# Fitting an antibody to an archaeal thioredoxin

How can an antibody grip a surface that is acidic in one place and greasy right beside it? Carboxylates pay a price for leaving water, while exposed nonpolar side chains gain from being covered. This site on an archaeal thioredoxin offers both: a cluster of aspartates and glutamates next to a tryptophan.

Target sequence: MLHLNSSNFYEVLNKYPLVVVDFWAEWCMPCRALEPILESIFKKYAGKAIFAKLNVDDEPEIASRGGITNIPTIIVYGNGKEVERFVGFSPFTIYGLEEALRRLSRW

Starting antibody Fv: VH: QVQLVQSGAEVAKPGTSVKLSCKASGYTGALTGNQWVKQRPGQGLEWIGTIRPVLRRIGYAQKFQGKATLTADKSSKTVYMHLSSLASEDSAVYYCARRATRAGKRILYWGQGTSVTVSS VL: DIVMTQSHLSMSTSLGDPVSITCKASQDIGIILAWYQQKPGQSPRRLIYSTSKRIIGVPDRFTGSGAGTDFTFTISSVQAEDLAVYYCQQVSNNVQTFGGGTKLEIK

Backbone model:
Amino acid sequence: MLHLNSSNFYEVLNKYPLVVVDFWAEWCMPCRALEPILESIFKKYAGKAIFAKLNVDDEPEIASRGGITNIPTIIVYGNGKEVERFVGFSPFTIYGLEEALRRLSRW
Amino acid sequence: QVQLVQSGAEVAKPGTSVKLSCKASGYTGALTGNQWVKQRPGQGLEWIGTIRPVLRRIGYAQKFQGKATLTADKSSKTVYMHLSSLASEDSAVYYCARRATRAGKRILYWGQGTSVTVSS
Amino acid sequence: DIVMTQSHLSMSTSLGDPVSITCKASQDIGIILAWYQQKPGQSPRRLIYSTSKRIIGVPDRFTGSGAGTDFTFTISSVQAEDLAVYYCQQVSNNVQTFGGGTKLEIK
């Protein structure tokens, strides 16, 4: 997955029509548990969606502007705009993300 | 250039409280996670807790639950530690440290330390 | 809280010799461990994060390795300025405990 920072975050969101961003930190055990699951989903959507990560400790300004108050948080961006948000590690997050990608990848 | 400036030395009586401050100066952006560390004379480092203002999260070591309270003021880029019910074992140097990223590389800035002396 | 144990309180070595300092976690922390140096009269300095990644400006002679519960910090060729106490810190959860420290003395 692509690593986002202040130099590429908005560039990537504006360049690609479908971007999934995982907001995480090292001290967040649920975030680390979610990563291999996101890698699996990423492989299914290679060429259709960009999967990326943003470390909230490295990029607190971006996290603050995005209203990130819990991690993990997964945000789906369509054409540079937030279209879906999933908070926490749960089956809802996983099923919700896959459902959103099925719907949005038909664009 | 980022500098962490901690408040001055404290002398306090047993049973009272003190409030220590740690202020970032220079360009830093949003107030990042700040940890507090205790060191008694001739002793090792003890992690007290970490406050993450953006995520509104605070973690404490079990030993410091009810002893230390961490708060932050985002507008002044200042974090605080309140120590309650002071006793002789609270006499120590207290450090703050703040994580930052510059040019894509991680840095941990340290304050100069604040000495707290609890006199009986 | 996760207990971090450094079994040696002090170690003596000669200039130019290698030295290794060990740290053991009371439970599996993956690779999310940092190493610190504290010279006499100074604030601590982080040298290594995520077990093996050096902070910018840290000399190549400082290395780290390990995973799970057993971790090693190595100085490949000890210099006079390496006289210090070395601490490990686990950063794998919301509670980020230090080891007891190992004092490096130079003969």
């Amino acid at each position: 997955m692509l690593h986002l920072n202040s130099s590429n975050f908005y560039e990537v969101l504006n360049k690609y029509p479908l971007v999934v961003v995982d907001f995480w930190a090292e001290w967040c055990m649920p975030c680390r548990a979610l990563e291999p699951i996101l890698e699996s989903i990423f492989k299914k959507y290679a060429g259709k969606a960009i999967f990326a990560k943003l470390n909230v400790d490295d990029e607190p300004e971006i996290a603050s502007r995005g209203g990130i108050t819990n991690i993990p948080t997964i945000i789906v961006y369509g054409n540079g705009k937030e279209v879906e948000r999933f908070v926490g590690f749960s089956p809802f997050t996983i099923y919700g993300l896959e459902e959103a990608l099925r719907r949005l990848s038909r664009w | 250039q980022v500098q962490l400036v901690q408040s001055g030395a404290e002398v306090a009586k047993p049973g009272t409280s003190v409030k220590l401050s740690c202020k970032a100066s220079g360009y830093t952006g949003a107030l990042t996670g700040n940890q507090w560390v205790k060191q008694r004379p001739g002793q090792g480092l003890e992690w007290i807790g970490t406050i993450r203002p953006v995520l509104r999260r605070i973690g404490y070591a079990q030993k410091f639950q009810g002893k230390a309270t961490l708060t932050a003021d985002k507008s002044s880029k200042t974090v605080y530690m309140h120590l309650s019910s002071l006793a002789s074992e609270d006499s120590a140097v207290y450090y703050c440290a703040r994580r930052a990223t510059r040019a894509g590389k991680r840095i941990l800035y340290w304050g100069q330390g604040t000495s707290v002396t609890v006199s009986s | 809280d996760i207990v971090m144990t450094q079994s040696h309180l002090s170690m003596s070595t000669s200039l130019g010799d290698p030295v290794s300092i060990t740290c053991k976690a009371s439970q599996d922390i993956g690779i999310i461990l940092a190493w610190y140096q504290q010279k006499p009269g100074q604030s601590p300095r982080r040298l290594i994060y995520s077990t093996s990644k050096r902070i910018i400006g840290v000399p190549d002679r400082f290395t780290g390795s390990g995973a799970g519960t057993d971790f090693t910090f190595t100085i490949s060729s000890v210099q006079a300025e390496d006289l210090a106490v070395y601490y490990c810190q686990q950063v794998s959860n919301n509670v980020q405990t230090f080891g007891g420290g190992t004092k490096l003395e130079i003969k």

Numbering is sequential along each chain, without an antibody numbering scheme. All structures and outcomes here are computed predictions, with no experiment behind them. Each variant is built from, and compared with, the template, meaning the best design so far.

## Variant 1

Heavy-chain Ala30Pro is paired with light-chain Ser92Arg. Ala30 rests against target Pro60 and Glu61, with a backbone hydrogen bond to the latter; Ser92 makes one to target Arg32.

The pair is predicted to be damaging. Pro30 reaches target Ser64 but loses its hydrogen bond, as fits a residue without an amide hydrogen. Arg92 brings positive charge close to target Arg32. Either could be responsible.

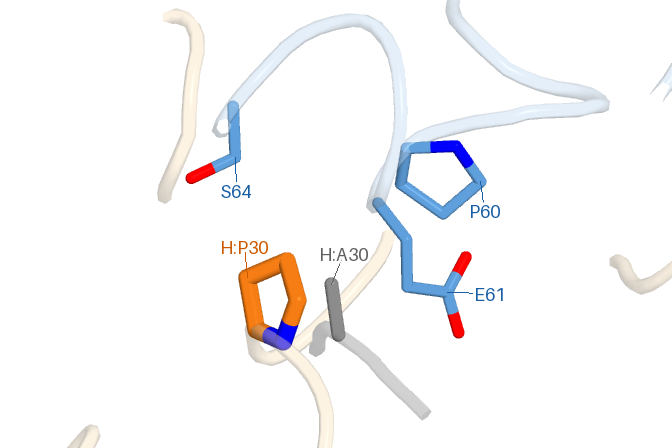
Heavy-chain Ala30Pro with target Pro60, Glu61 and Ser64; in close-ups the old side chain is gray, the new one orange and the target's residues blue. The close-ups each come from a single predicted structure, whose polar contacts are dashed; the description keeps to bonds found in a majority of the models.

## Variant 2

Heavy-chain Leu55Lys and Arg106Asn join light-chain Ser92Arg and Asn94Leu. Leu55 nestles among target Trp27, Ile68, Thr69 and Ile71, and Arg106 forms salt bridges to target Glu26 and Asp58. Ser92 bonds to target Arg32, while Asn94 grazes target Trp27.

This variant scores far below the template, and no reliable binding geometry emerges. Putting charge into a nonpolar patch and removing it from an acidic one are both plausible causes.

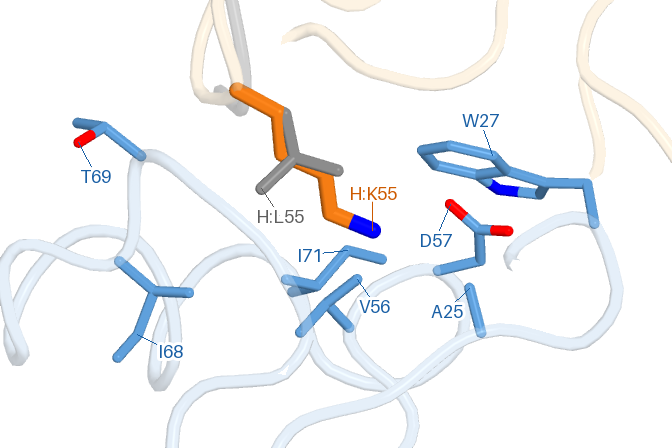
Heavy-chain Leu55Lys, laid onto the template's pose, with target Trp27, Ile68, Thr69 and Ile71.

## Variant 3

Light-chain Asn94Leu now appears alone, in CDR-L3, where asparagine only brushes target Trp27.

It is predicted to be tolerated, without displacing the template. Leucine settles against the indole, but heavy-chain Arg57 loses contact with that ring, so the changes may cancel.

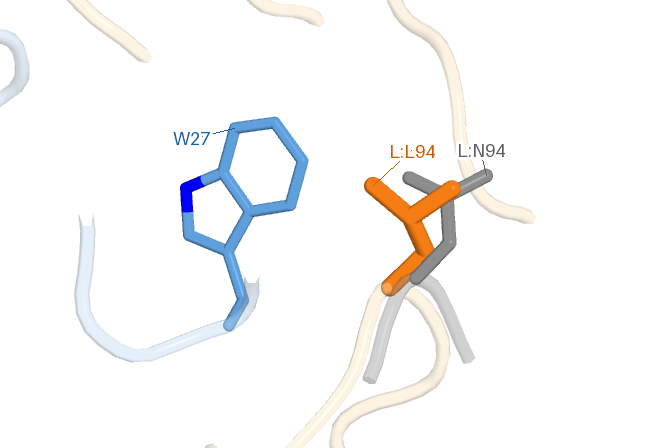
Light-chain Asn94Leu with target Trp27.

## Variant 4

Heavy-chain Arg99Ser accompanies light-chain Ile32Val. From CDR-H3, Arg99 pairs with target Glu26, Asp57 and Asp58; Ile32 leans on Glu26.

A weaker binder is expected. Val32 keeps its contact and adds target Arg32, whereas Ser99 hardly reaches Asp57. The lost salt bridges are the likelier cause.

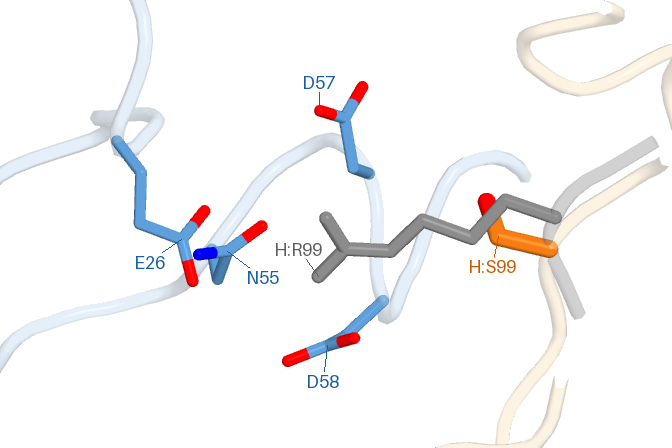
Heavy-chain Arg99Ser with target Glu26, Asp57 and Asp58.

## Variant 5

Heavy-chain Arg57Lys changes a CDR-H2 residue lying against target Trp27.

The variant scores level with the template, which stays. Lysine covers the same ring, suggesting that another long, positive side chain can do this job.

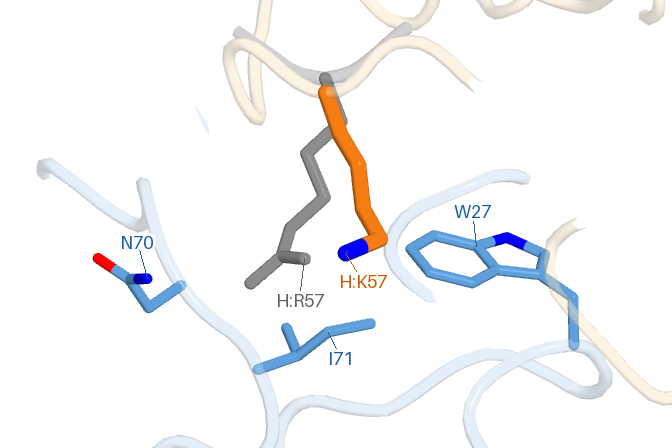
Heavy-chain Arg57Lys with target Trp27, Asn70 and Ile71.

## Variant 6

Heavy-chain Arg57Val, Arg99Ile and Thr101Asp come with light-chain Ser92Asn. Arg57 touches target Trp27, Arg99 engages the acidic cluster, and Thr101 and Ser92 hydrogen-bond to target Asp58 and Arg32, respectively.

The combination underperforms severely in silico and cannot be placed dependably on the target. Removing positive charge while adding a carboxylate near Asp58 probably spoils the electrostatic match.

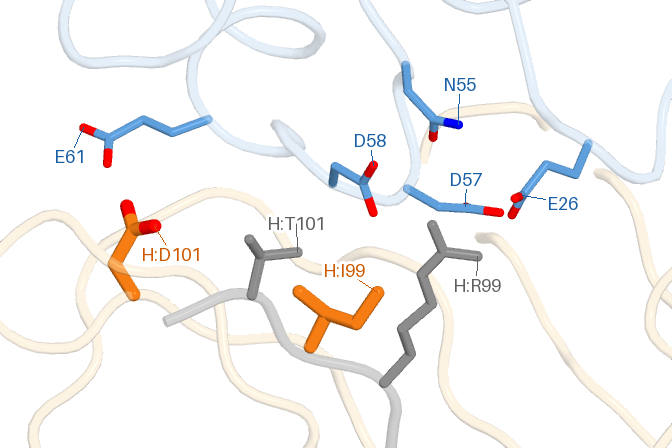
Heavy-chain Arg99Ile and Thr101Asp with target Glu26, Asp57 and Asp58.

## Variant 7

Heavy-chain Arg106Leu replaces a partner of target Glu26 and Asp58, and light-chain Asn93Gln lengthens a residue that skims target Trp27.

The result scores below the template. Gln93 finds target Met29, but Leu106 scarcely meets Asp58. Heavy-chain Arg99 also loses its salt bridge to target Asp57, and Thr101 its hydrogen bond to Asp58, suggesting that these CDR-H3 contacts support one another.

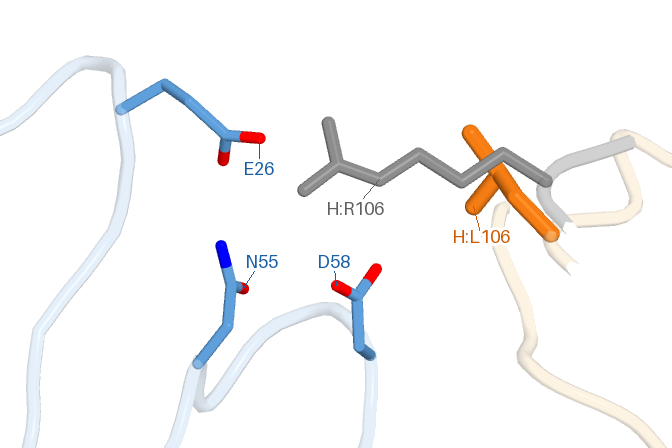
Heavy-chain Arg106Leu with target Glu26, Asn55 and Asp58.

## Variant 8

Heavy-chain Arg106Glu, on its own, reverses the charge facing target Glu26 and Asp58.

It is predicted to be severely damaging, leaving no trustworthy model of the complex. Repulsion between carboxylates is the natural inference.

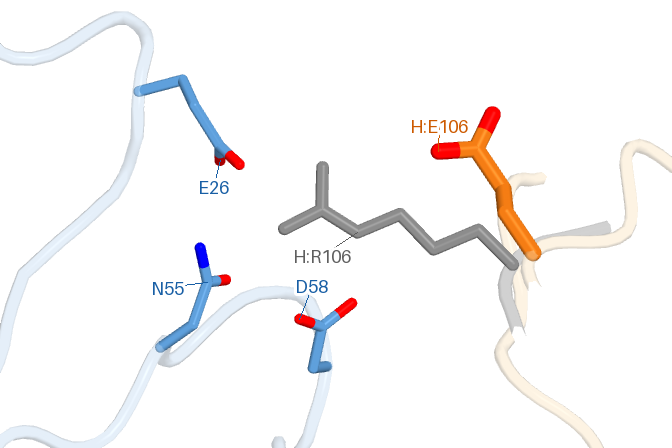
Heavy-chain Arg106Glu, laid onto the template's pose, with target Glu26, Asn55 and Asp58.

## Variant 9

Heavy-chain Arg106Tyr offers target Glu26 and Asp58 a neutral hydrogen-bond donor in place of their salt-bridge partner.

The variant underperforms in silico. Tyrosine makes only glancing contact with Asp58, and a new salt bridge from heavy-chain Arg52 to target Asp57 does not compensate. Position 106 appears to need positive charge, with neutral residues costing less than an acid.

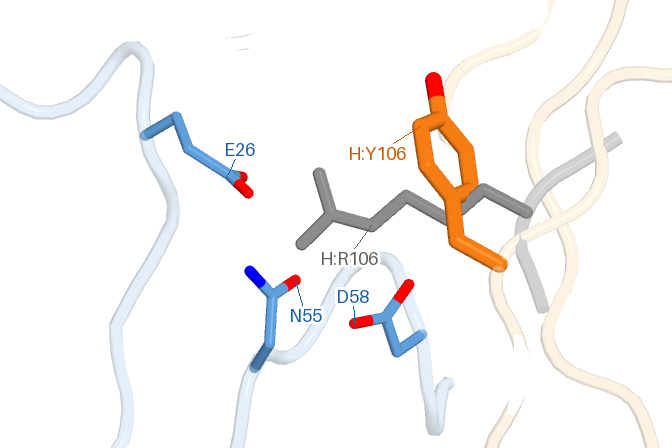
Heavy-chain Arg106Tyr with target Glu26, Asn55 and Asp58.

## Variant 10

Heavy-chain Arg52Leu is combined with light-chain Ser92Thr. Arg52 lies against target Trp27, and Ser92 has its backbone hydrogen bond to target Arg32.

A much weaker binder is expected, and its placement is uncertain. Leucine removes polarity near the acidic cluster, while threonine's branch might crowd CDR-L3; the effects cannot be separated.

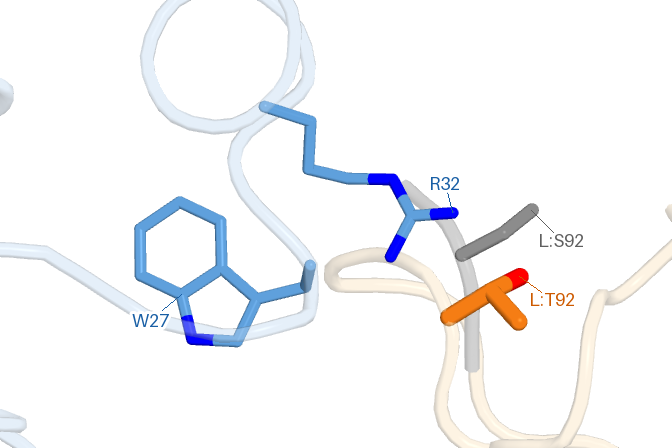
Light-chain Ser92Thr with target Trp27 and Arg32.

## Variant 11

Heavy-chain Arg52His, Leu55Tyr and Arg99Lys join light-chain Ser92Gly. Arg52 and Leu55 flank target Trp27, Arg99 engages the acidic cluster, and Ser92 bonds to target Arg32.

The set is predicted to be neutral, so the template stays. His52 retains Trp27, and Gly92 keeps the backbone bond. Tyr55 extends to target Val56 and Asn70, but Lys99 pairs only with target Asp57, and heavy-chain Ala30 and Thr32 no longer rest on target Pro60. Gains and losses seem to balance.

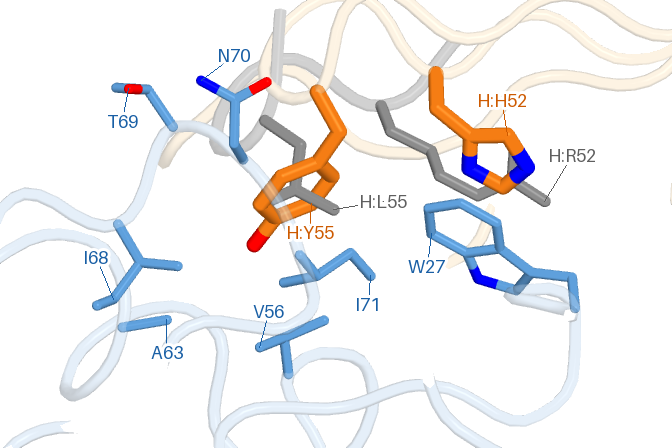
Heavy-chain Leu55Tyr and Arg52His with target Trp27, Val56, Ile68, Asn70 and Ile71.

## Variant 12

Heavy-chain Thr32Ile, Arg57Tyr and Thr101Leu accompany light-chain Asn93Asp. Thr32 touches target Pro60, Thr101 hydrogen-bonds to target Asp58, and Arg57 and, faintly, Asn93 meet target Trp27.

Together they score below the template. Ile32 and Tyr57 make no lasting contact, Leu101 touches Asp58 without a hydrogen bond, and Asp93 remains peripheral. Several small losses may add up.

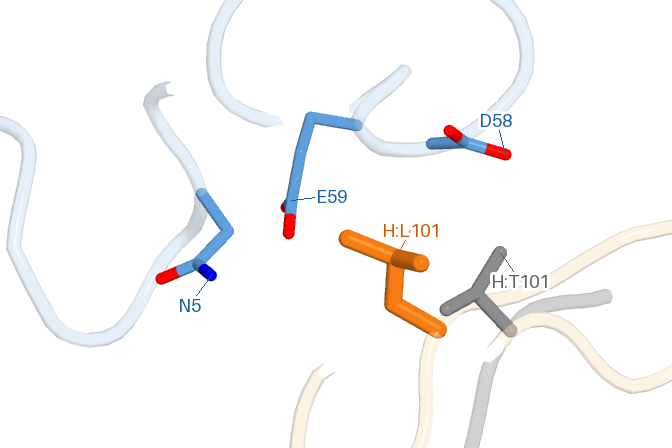
Heavy-chain Thr101Leu with target Asn5, Asp58 and Glu59.

## Variant 13

Heavy-chain Arg57Trp and Arg99Phe put aromatic rings where arginines meet target Trp27 and the acidic cluster, respectively.

The pair is predicted to be damaging. Trp57 still contacts Trp27, but Phe99 has no stable partner. As with serine at 99, missing charge is the probable explanation.

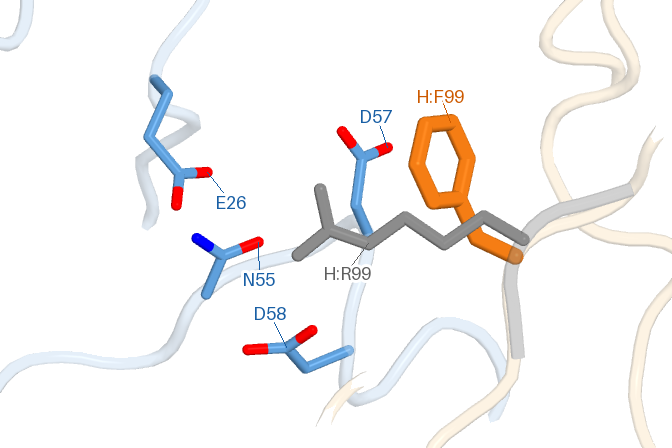
Heavy-chain Arg99Phe with target Glu26, Asp57 and Asp58.

## Variant 14

Heavy-chain Ala30Lys, Leu55Phe and Ala100Gly come with light-chain Asn94Leu. Ala30 meets target Pro60 and Glu61, Leu55 occupies the patch beside target Trp27, Ala100 has no steady partner, and Asn94 grazes Trp27.

This variant outperforms the template in silico, and all four mutations are carried forward. Lys30 preserves the backbone bond to Glu61 and touches target Ser64. Phe55 adds target Val56 and Asn70 while leaving Ile68, and Leu94 lies against Trp27.

CDR-H3 contacts also shift, perhaps through the flexibility of Gly100. Heavy-chain Arg102 gains target Asn5 and a main-chain hydrogen bond with target Asp58, while Arg99 loses its salt bridge to target Asp57 and Thr101 its hydrogen bond to Asp58. No single mutation can take the credit.

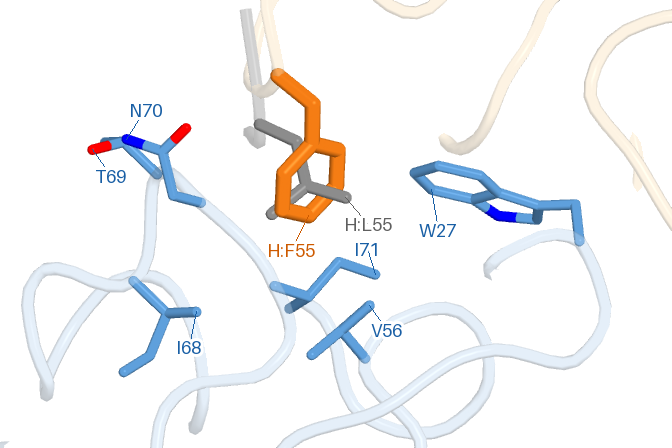
Heavy-chain Leu55Phe with target Trp27, Val56, Ile68, Thr69, Asn70 and Ile71.

## Variant 15

Heavy-chain Gly104Glu alters a CDR-H3 position with no consistent target contact.

It is predicted to be advantageous and enters the template. Glu104 also stays off the target, although heavy-chain Arg57 gains a hydrogen bond to target Asn70. An effect on loop shape is possible, but direct contacts do not explain the gain.

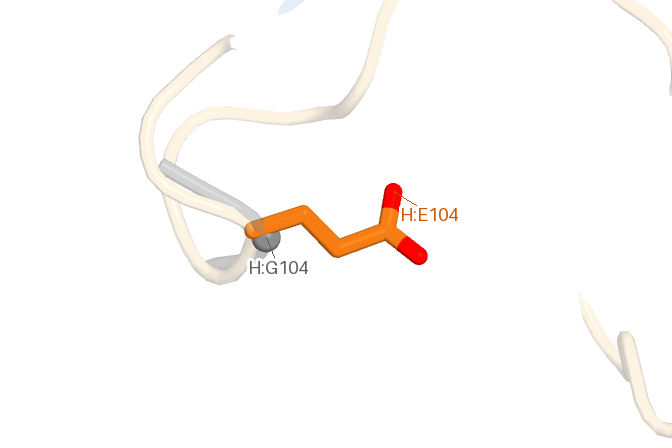
Heavy-chain Gly104Glu, with no target residue close enough to draw.

## Variant 16

Heavy-chain Thr28Val changes a residue without a steady partner, alongside heavy-chain Arg102Tyr. Arg102 touches target Asn5 and Asp58, hydrogen-bonds to target Ser6 and forms a salt bridge with target Glu59.

The pair is predicted to be tolerated and is not retained. Val28 stays off the target. Tyr102 loses the Ser6 and Glu59 interactions but keeps the packing and the main-chain bond to Asp58, which may matter more here than charge.

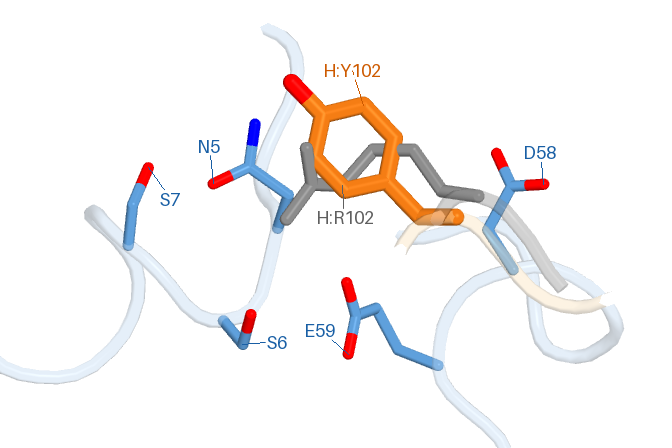
Heavy-chain Arg102Tyr with target Asn5, Ser6, Asp58 and Glu59.

## Variant 17

Heavy-chain Asn34Val is paired with light-chain Val91Gly. Asn34 has no stable target contact, and Val91 only brushes target Glu26 and Trp27.

A stronger binder is expected, and this becomes the template. Neither position gains a contact, and heavy-chain Arg106 even loses its salt bridge to Glu26. The contacts leave the improvement unexplained; the loops may simply sit better.

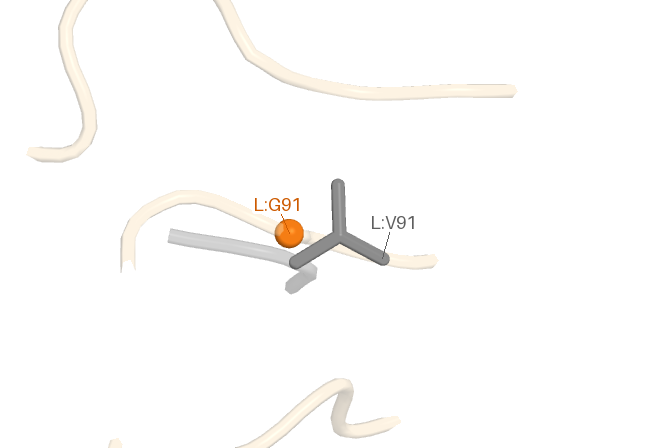
Light-chain Val91Gly, with no target residue close enough to draw.

## Variant 18

Heavy-chain Thr32Tyr enlarges the CDR-H1 residue resting on target Pro60.

It scores below the template, which is kept. Tyrosine retains Pro60 and hydrogen-bonds to its backbone, and heavy-chain Arg106 regains target Glu26. These contacts do not account for the decline, though the ring may be awkward to accommodate.

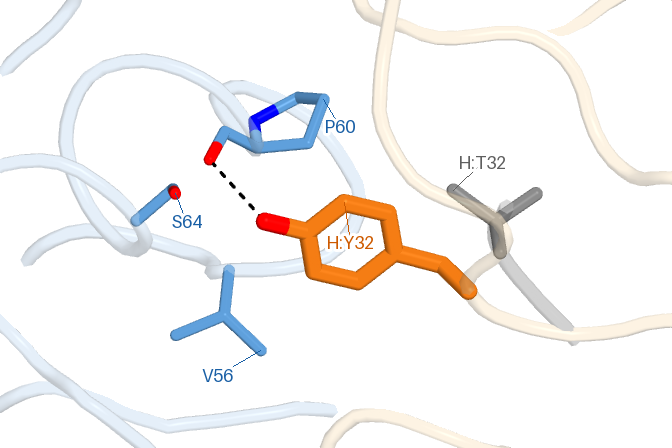
Heavy-chain Thr32Tyr with target Val56, Pro60 and Ser64.

## The resulting design

Variant 17 is the overall best, scoring far above the starting antibody with a confidently predicted interface. It carries heavy-chain Ala30Lys, Asn34Val, Leu55Phe, Ala100Gly and Gly104Glu, with light-chain Val91Gly and Asn94Leu.

Final sequence: VH: QVQLVQSGAEVAKPGTSVKLSCKASGYTGKLTGVQWVKQRPGQGLEWIGTIRPVFRRIGYAQKFQGKATLTADKSSKTVYMHLSSLASEDSAVYYCARRGTRAEKRILYWGQGTSVTVSS VL: DIVMTQSHLSMSTSLGDPVSITCKASQDIGIILAWYQQKPGQSPRRLIYSTSKRIIGVPDRFTGSGAGTDFTFTISSVQAEDLAVYYCQQGSNLVQTFGGGTKLEIK

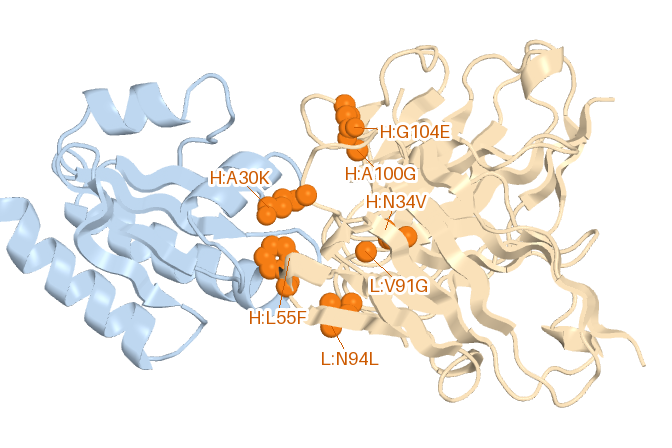
The whole final complex, with the target pale blue, the antibody pale orange and the side chains that differ from the start as orange spheres.

## What this target asks of a binder

The predictions favor positive charge facing target Glu26, Asp57 and Asp58, supplied by heavy-chain Arg99 and Arg106. The evidence is firmest at 106, where single mutations isolate the effect. Heavy-chain 102 contributes a main-chain bond and accepts arginine or tyrosine.

Around target Trp27, they favor a large hydrophobic or aromatic residue at heavy-chain 55, flanked by heavy-chain Arg52 and Arg57, with leucine tolerated at light-chain 94. At the edges, they favor compact threonine at heavy-chain 32 and preserved backbone bonds from heavy-chain 30 to target Glu61 and light-chain 92 to target Arg32.

The predictions argue against acids facing the acidic cluster, uncharged residues at heavy-chain 99 or 106, and tyrosine at heavy-chain 32. Proline at heavy-chain 30, lysine at heavy-chain 55 and anything larger than serine at light-chain 92 are also suspect, though each appears only alongside other mutations. Finally, positions with little or no target contact deserve attention, since changes there can raise predicted binding too.